Designing a nanobody against the penicillinase repressor

This site on the bacterial penicillinase repressor sets positively charged and polar helix surfaces beside a loop bearing nonpolar side chains. A binder has to accommodate both, covering greasy groups without stranding charges or hydrogen-bonding groups away from water. Every structure and every effect on binding described here is computed, not measured.

Target sequence: MKRPPLANAELAVMELLWDEDQMTARQIREQLYPNTTKAQHGTVQRLLQRLEDKGYVVRDTSQPVLFFSAAVSRRAYAGSQLEALAAKLTGGSLAPLITHFVEQKKISHEDIEQLRAILDDHREEGGQS

Starting nanobody: QVQLVESGGGSVQAGGSLRLSCAASGVIDSIDYMGWFRQAPGKQREFVAAIDTDDGSTYYADSVKGRFTITRDNAKNTMYLQMDSLKPEDTAVYYCNAFKFLNRSSYIVYWGQGTQVTVSS

Predicted complex (target, then binder):
Amino acid sequence: MKRPPLANAELAVMELLWDEDQMTARQIREQLYPNTTKAQHGTVQRLLQRLEDKGYVVRDTSQPVLFFSAAVSRRAYAGSQLEALAAKLTGGSLAPLITHFVEQKKISHEDIEQLRAILDDHREEGGQS
Amino acid sequence: QVQLVESGGGSVQAGGSLRLSCAASGVIDSIDYMGWFRQAPGKQREFVAAIDTDDGSTYYADSVKGRFTITRDNAKNTMYLQMDSLKPEDTAVYYCNAFKFLNRSSYIVYWGQGTQVTVSS
């Protein structure tokens, strides 16, 4: 099931929530707008409502104050973005995207070794089909 | 310590209105949020509304959004819940609360004794 994409301001909220177990709207406002006027609290409330509507955020209504947390992990979101790019630009294949980073020397030796280990493990699983 | 005294509960016919009040006293300078929960017989206590005492932000359960309005009189340290377009399913004991952070990850909650709201069809 595909969720709508995130706007830049929405992603900024998600970055905070991925780093914390839960946050109130006040805590989010204080971090996003540290020189805040009262006018900024409505902005954060609208962002949280949109994120909740899109399925990225949940609220905990069991406590006297609303705590918000991420419903979609950073890793899951990043993966969905790569899938969307591949579907749109490369026919659903990640290989051309990865090839670009390798050819442009934009990937560290450490990352190459980690990717090789991951791919080797999945080659065994893929051989079973 | 913080003491909370609710008032304004009662019986009303569906479609009617009530206004609940919650007066706070004691060590109230550091209260971060005030709000309302309700509990119907045989059900879990559920969130109704909250207000941030610093920036005035308000929060509502989906079931009451558009019908209930929470406000606060900072000078009197009194919180109000205006309940309009009442339905029989709003029948419950309503508890006001005050929420105070002790640090980033811990908090304390003060509760009132509750006031009955009954909505007849």
């Amino acid at each position: 099931m595909k969720r709508p994409p995130l706007a830049n301001a929405e992603l900024a909220v998600m970055e905070l929530l991925w780093d914390e177990d839960q946050m109130t709207a006040r805590q989010i406002r204080e971090q996003l707008y540290p020189n805040t006027t009262k006018a900024q609290h409505g902005t954060v409330q609208r962002l949280l409502q949109r994120l909740e509507d899109k399925g990225y955020v949940v609220r905990d209504t069991s406590q006297p104050v609303l705590f918000f947390s991420a419903a979609v992990s950073r890793r899951a979101y990043a993966g969905s973005q790569l899938e969307a790019l591949a579907a749109k630009l490369t026919g659903g294949s990640l290989a051309p995207l990865i090839t670009h980073f390798v050819e442009q020397k934009k990937i560290s030796h450490e990352d190459i070794e980690q990717l090789r280990a991951i791919l080797d493990d999945h080659r065994e699983e893929g051989g079973q089909s | 310590q913080v003491q909370l005294v609710e008032s304004g509960g009662g019986s009303v016919q569906a479609g009617g209105s009530l206004r609940l009040s919650c007066a706070a006293s004691g060590v109230i300078d550091s209260i971060d949020y005030m709000g309302w929960f309700r509990q119907a017989p045989g059900k879990q206590r559920e969130f109704v509304a909250a207000i941030d005492t610093d920036d005035g932000s308000t929060y509502y359960a989906d079931s009451v959004k558009g019908r209930f309005t929470i406000t606060r009189d900072n000078a009197k340290n009194t919180m109000y819940l205006q309940m309009d377009s009442l339905k029989p399913e709003d029948t419950a004991v309503y508890y006001c609360n005050a929420f105070k952070f002790l640090n980033r990850s811990s908090y304390i909650v003060y509760w009132g004794q509750g006031t009955q709201v009954t909505v007849s069809s």

Residues are numbered sequentially along each chain, not by an antibody scheme. All mutations are in the binder, and each is made on and compared with the incumbent, the best design so far.

Q: In CDR3, N97 rests against target P64. Give a verdict on N97L: is predicted binding tighter, looser or the same?

A: Looser, and the model cannot place the variant with confidence. Leucine is similar in size, so losing the polar amide may be the problem. The starting design stays the incumbent.

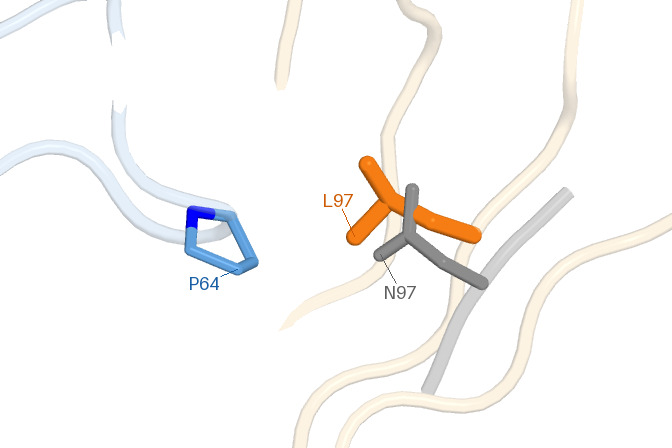
N97L near target P64, with the old side chain gray, the new one orange and target residues blue. Only one of the repeated predictions is pictured each time, with dashes for its possible hydrogen bonds; the description keeps to bonds found in a majority of the models.

Q: Y33 in CDR1 packs against target V65. Before Y33E goes on the order sheet, is it expected to hurt binding?

A: Yes, badly, and no reliable pose emerges. A carboxylate is probably a poor substitute for an aromatic ring beside a nonpolar valine.

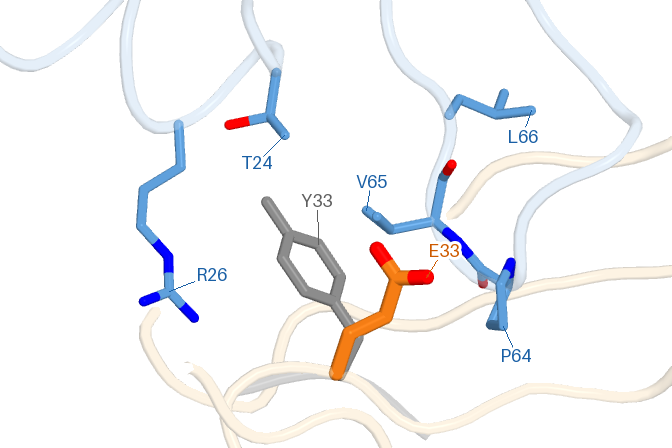
Y33E laid onto the earlier design's pose, with target T24, R26, P64, V65 and L66.

Q: D52 in CDR2 forms a salt bridge with target R26. Consider D52W. Does it raise, lower or preserve predicted binding?

A: It raises it, and D52W joins the incumbent. The tryptophan lies against target T24, R26 and V65, and the pose shifts. Binder Y33 and N97 gain hydrogen bonds to the backbone of target L66 and P64, respectively, and binder Y59 reaches target F68. Binder D32 loses its backbone hydrogen bond to R26, and binder F37 leaves target S62 and Q63. The broad ring and the new fit seem to outweigh these losses and the missing salt bridge.

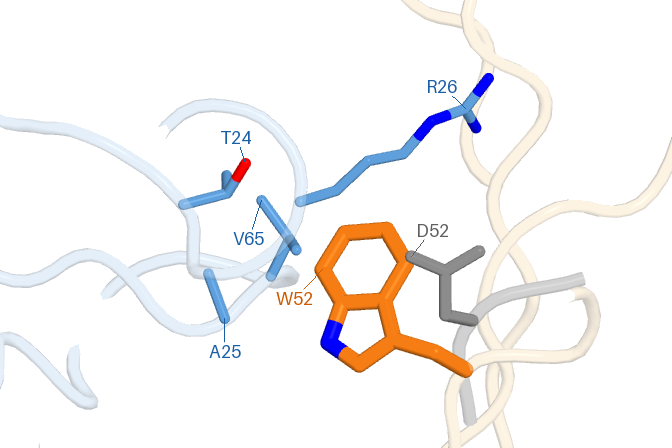
D52W with target T24, A25, R26 and V65.

Q: S57 in CDR2 only grazes target H41 and Q45. What is the predicted verdict on S57K: tighter, looser or the same?

A: Much looser, with no dependable pose. Lysine may be too long for the space, and it brings positive charge to a loop that faces target R29.

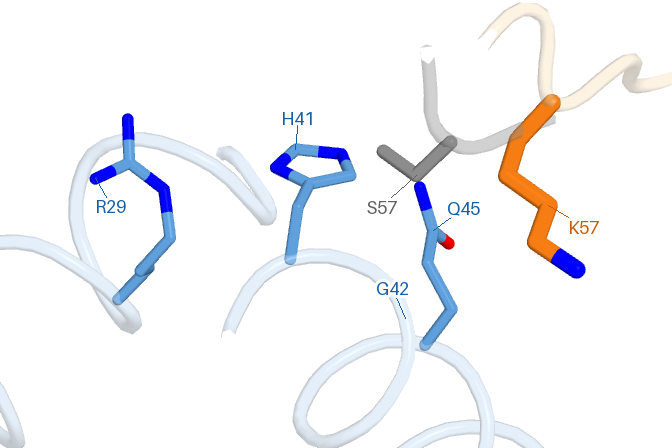
S57K with target R29, H41, G42 and Q45.

Q: Binder Y33 now both touches target V65 and hydrogen-bonds to the L66 backbone. Would ordering Y33M mean a loss in predicted binding?

A: Yes, a large one, and the docking becomes uncertain. Methionine is hydrophobic but has neither ring nor hydroxyl, so greasiness alone appears insufficient.

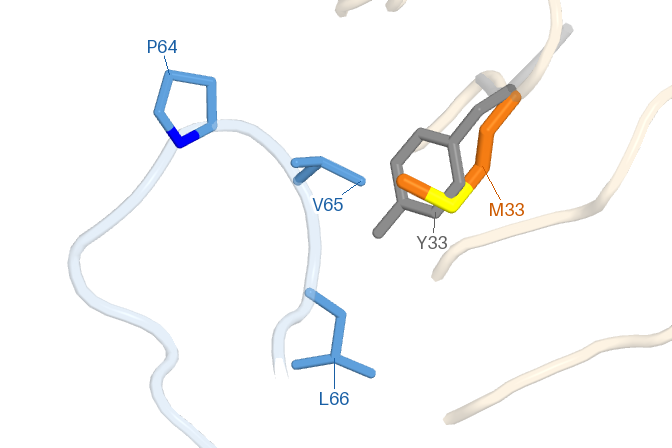
Y33M laid onto the earlier design's pose, with target P64, V65 and L66.

Q: The backbone of T58 in CDR2 hydrogen-bonds to target Q45. Does T58Q raise, lower or preserve computed binding?

A: It raises it, so the incumbent becomes D52W+T58Q. Glutamine keeps the same backbone bond and adds no contact, which leaves the gain unexplained.

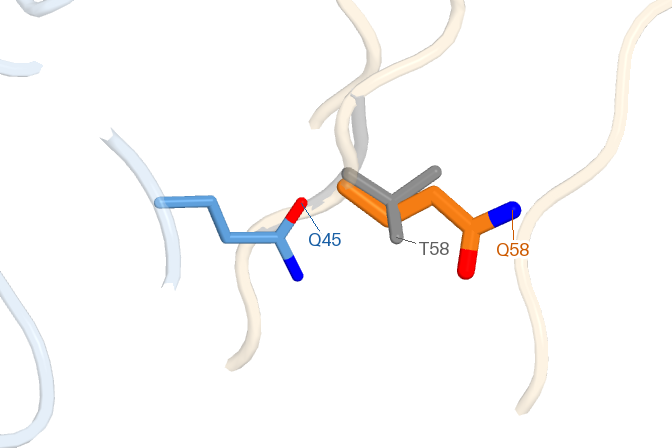
T58Q with target Q45.

Q: Binder W52 covers target T24, R26 and V65. Judge the reversion W52D: tighter, looser or the same in the model?

A: Looser. The salt bridge to R26 returns and the pose shifts, with binder D32 regaining its backbone bond to R26 and binder F37 touching target Q63 again. Binder Y33 and N97 lose their bonds to the target backbone, and binder S57 slips off target Q45. This supports the idea that tryptophan helps by seating the wider interface. W52 stays.

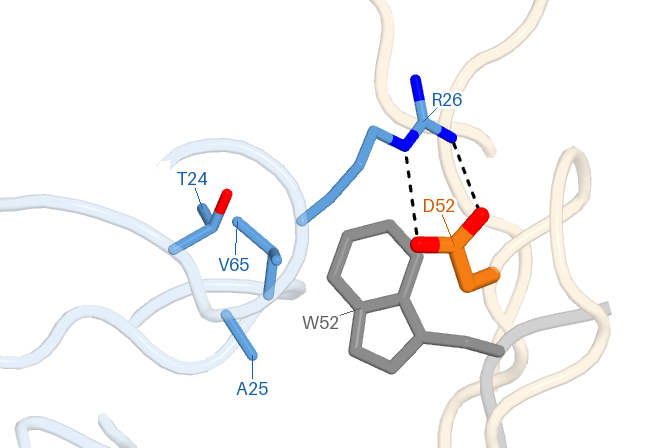
W52D with target T24, A25, R26 and V65.

Q: In the incumbent, N97 hydrogen-bonds to the backbone of target P64. Before N97F is ordered, should we expect binding to suffer?

A: Yes, severely, and the model settles on no convincing arrangement. Like leucine, phenylalanine has no side-chain hydrogen-bonding group, and its bulk may add crowding.

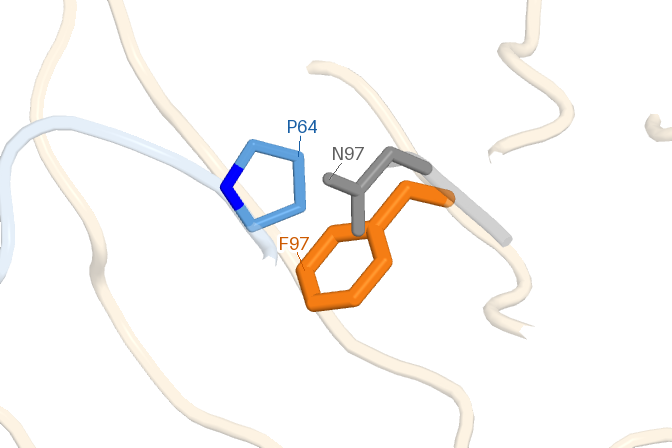
N97F with target P64.

Q: Consider Y33F, at the binder tyrosine that meets target V65 and the L66 backbone. Does predicted binding rise, fall or hold?

A: It falls sharply, leaving the pose in doubt. Only the hydroxyl is removed, which suggests that this group, the likely partner of the L66 backbone, matters greatly.

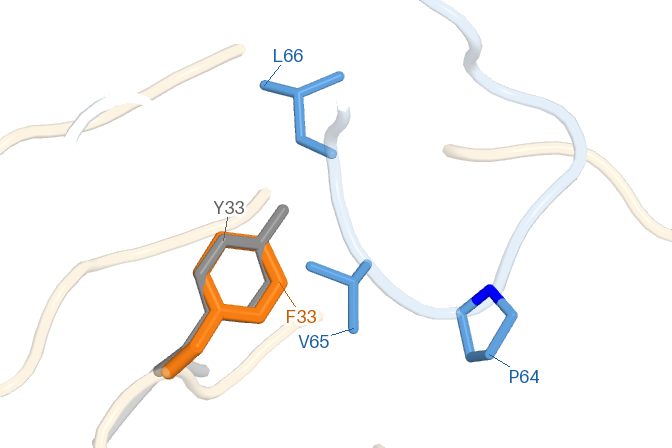
Y33F with target P64, V65 and L66.

Q: Binder S57 now sits against target Q45. Give a verdict on S57G: is modelled binding tighter, looser or the same?

A: Looser, though the drop is less severe than with lysine. Glycine only brushes target H41 and Q45 and may make the loop floppier. Together the two mutations suggest that a small side chain fits better than a long one or none.

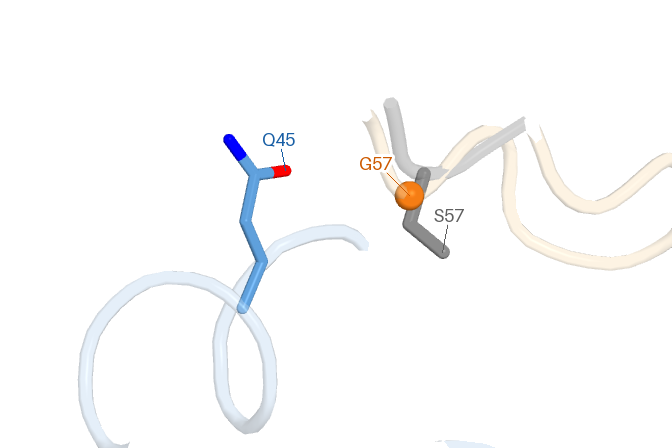
S57G with target Q45.

Q: Y33H puts a different ring where the binder's tyrosine contacts target V65 and the L66 backbone. Before it goes on the order sheet, is it predicted to hurt?

A: Yes, greatly, and no trustworthy pose is found. Histidine can hydrogen-bond, but it is shorter and probably cannot reach as far as the tyrosine hydroxyl.

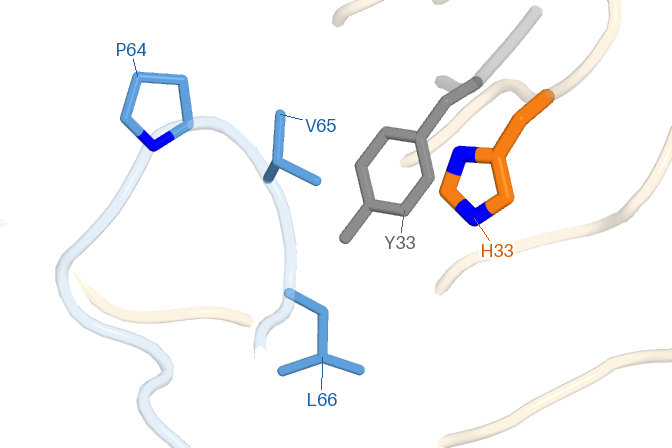
Y33H with target P64, V65 and L66.

Q: D55 in CDR2 lies against target R29 and forms a salt bridge with it. Does D55M raise, lower or preserve expected binding?

A: It lowers it steeply, and the binder's placement becomes unreliable. Methionine cannot pair with arginine's charge, the likely cause. Unlike the salt bridge at binder position 52, this one is given up with no apparent compensation.

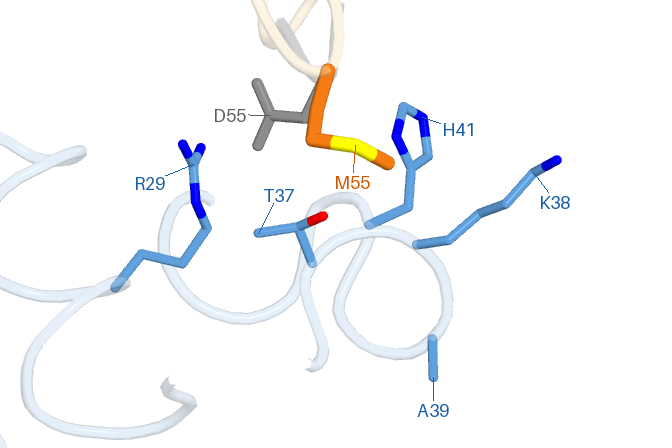
D55M with target R29, T37, K38, A39 and H41.

Q: F99 in CDR3 packs against target V65. How does the model judge F99H: tighter, looser or the same?

A: Far looser, without a credible pose. Histidine keeps a ring but is more polar, which probably suits the valine's hydrocarbon surface poorly.

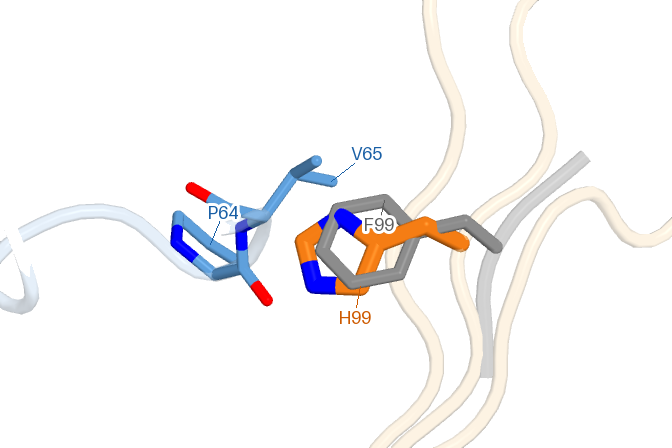
F99H laid onto the earlier design's pose, with target P64 and V65.

Q: V109 in CDR3 touches target P64. If V109P is ordered, is binding expected to suffer?

A: Yes, heavily, and the model is unsure where the binder sits. Proline restricts the backbone and removes its amide hydrogen, so it may distort the base of CDR3.

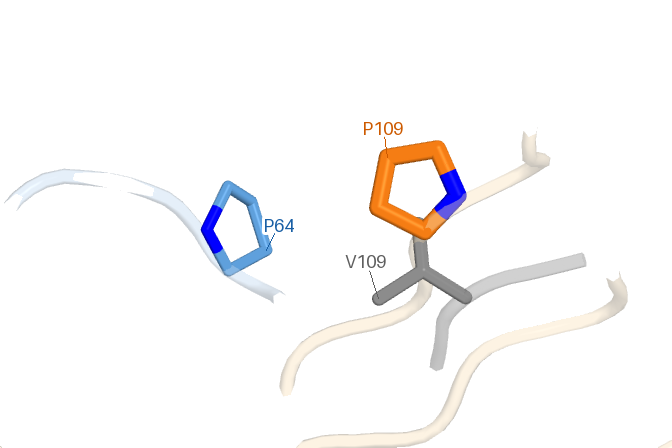
V109P with target P64.

Q: Consider F99L, at the binder phenylalanine resting on target V65. Does it raise, lower or preserve predicted binding?

A: It raises it, and F99L is kept. Leucine contacts both target P64 and V65. Binder R104 gains a backbone hydrogen bond with target Q27, and binder Y107 settles against V65. Taken with the histidine result, this suggests that the position needs hydrophobicity rather than a ring, and that a smaller side chain lets CDR3 fit more closely.

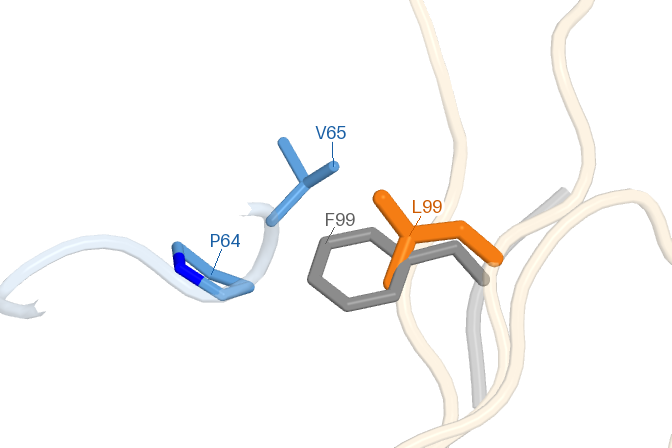
F99L with target P64 and V65.

The best design overall is D52W+T58Q+F99L. It is predicted to bind far better than the starting nanobody, although its modelled interface is only moderately confident.

Final sequence: QVQLVESGGGSVQAGGSLRLSCAASGVIDSIDYMGWFRQAPGKQREFVAAIWTDDGSQYYADSVKGRFTITRDNAKNTMYLQMDSLKPEDTAVYYCNALKFLNRSSYIVYWGQGTQVTVSS

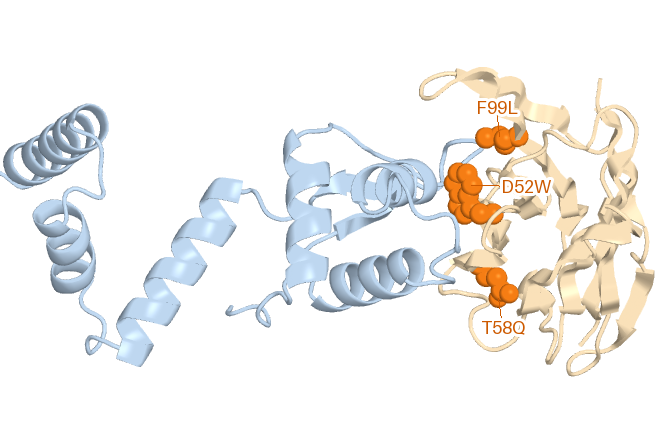
The whole final complex, with the target pale blue, the binder pale orange and side chains that differ from the start as orange spheres.

The predictions favor a binder that surrounds the target's P64, V65 and L66 loop with nonpolar side chains while hydrogen-bonding to its backbone. On the binder, that means leucine at 99, valine at 109, tyrosine with its hydroxyl at 33 and asparagine at 97. Binder F37, F47, Y59 and W111 also line this loop, but are untested.

Toward the helices, the predictions favor tryptophan at binder 52, spanning target T24, R26 and V65, and aspartate at 55 to pair with target R29. Binder D32 and D54 supply further, untested salt bridges to R26 and R29. Near target Q45, serine is preferred at binder 57 and glutamine at 58, the latter for unclear reasons.

They argue against replacing the binder's Y33, putting hydrophobic residues at 97, removing the charge at 55 or returning to aspartate at 52, and against lysine or glycine at 57, histidine at 99 and proline at 109.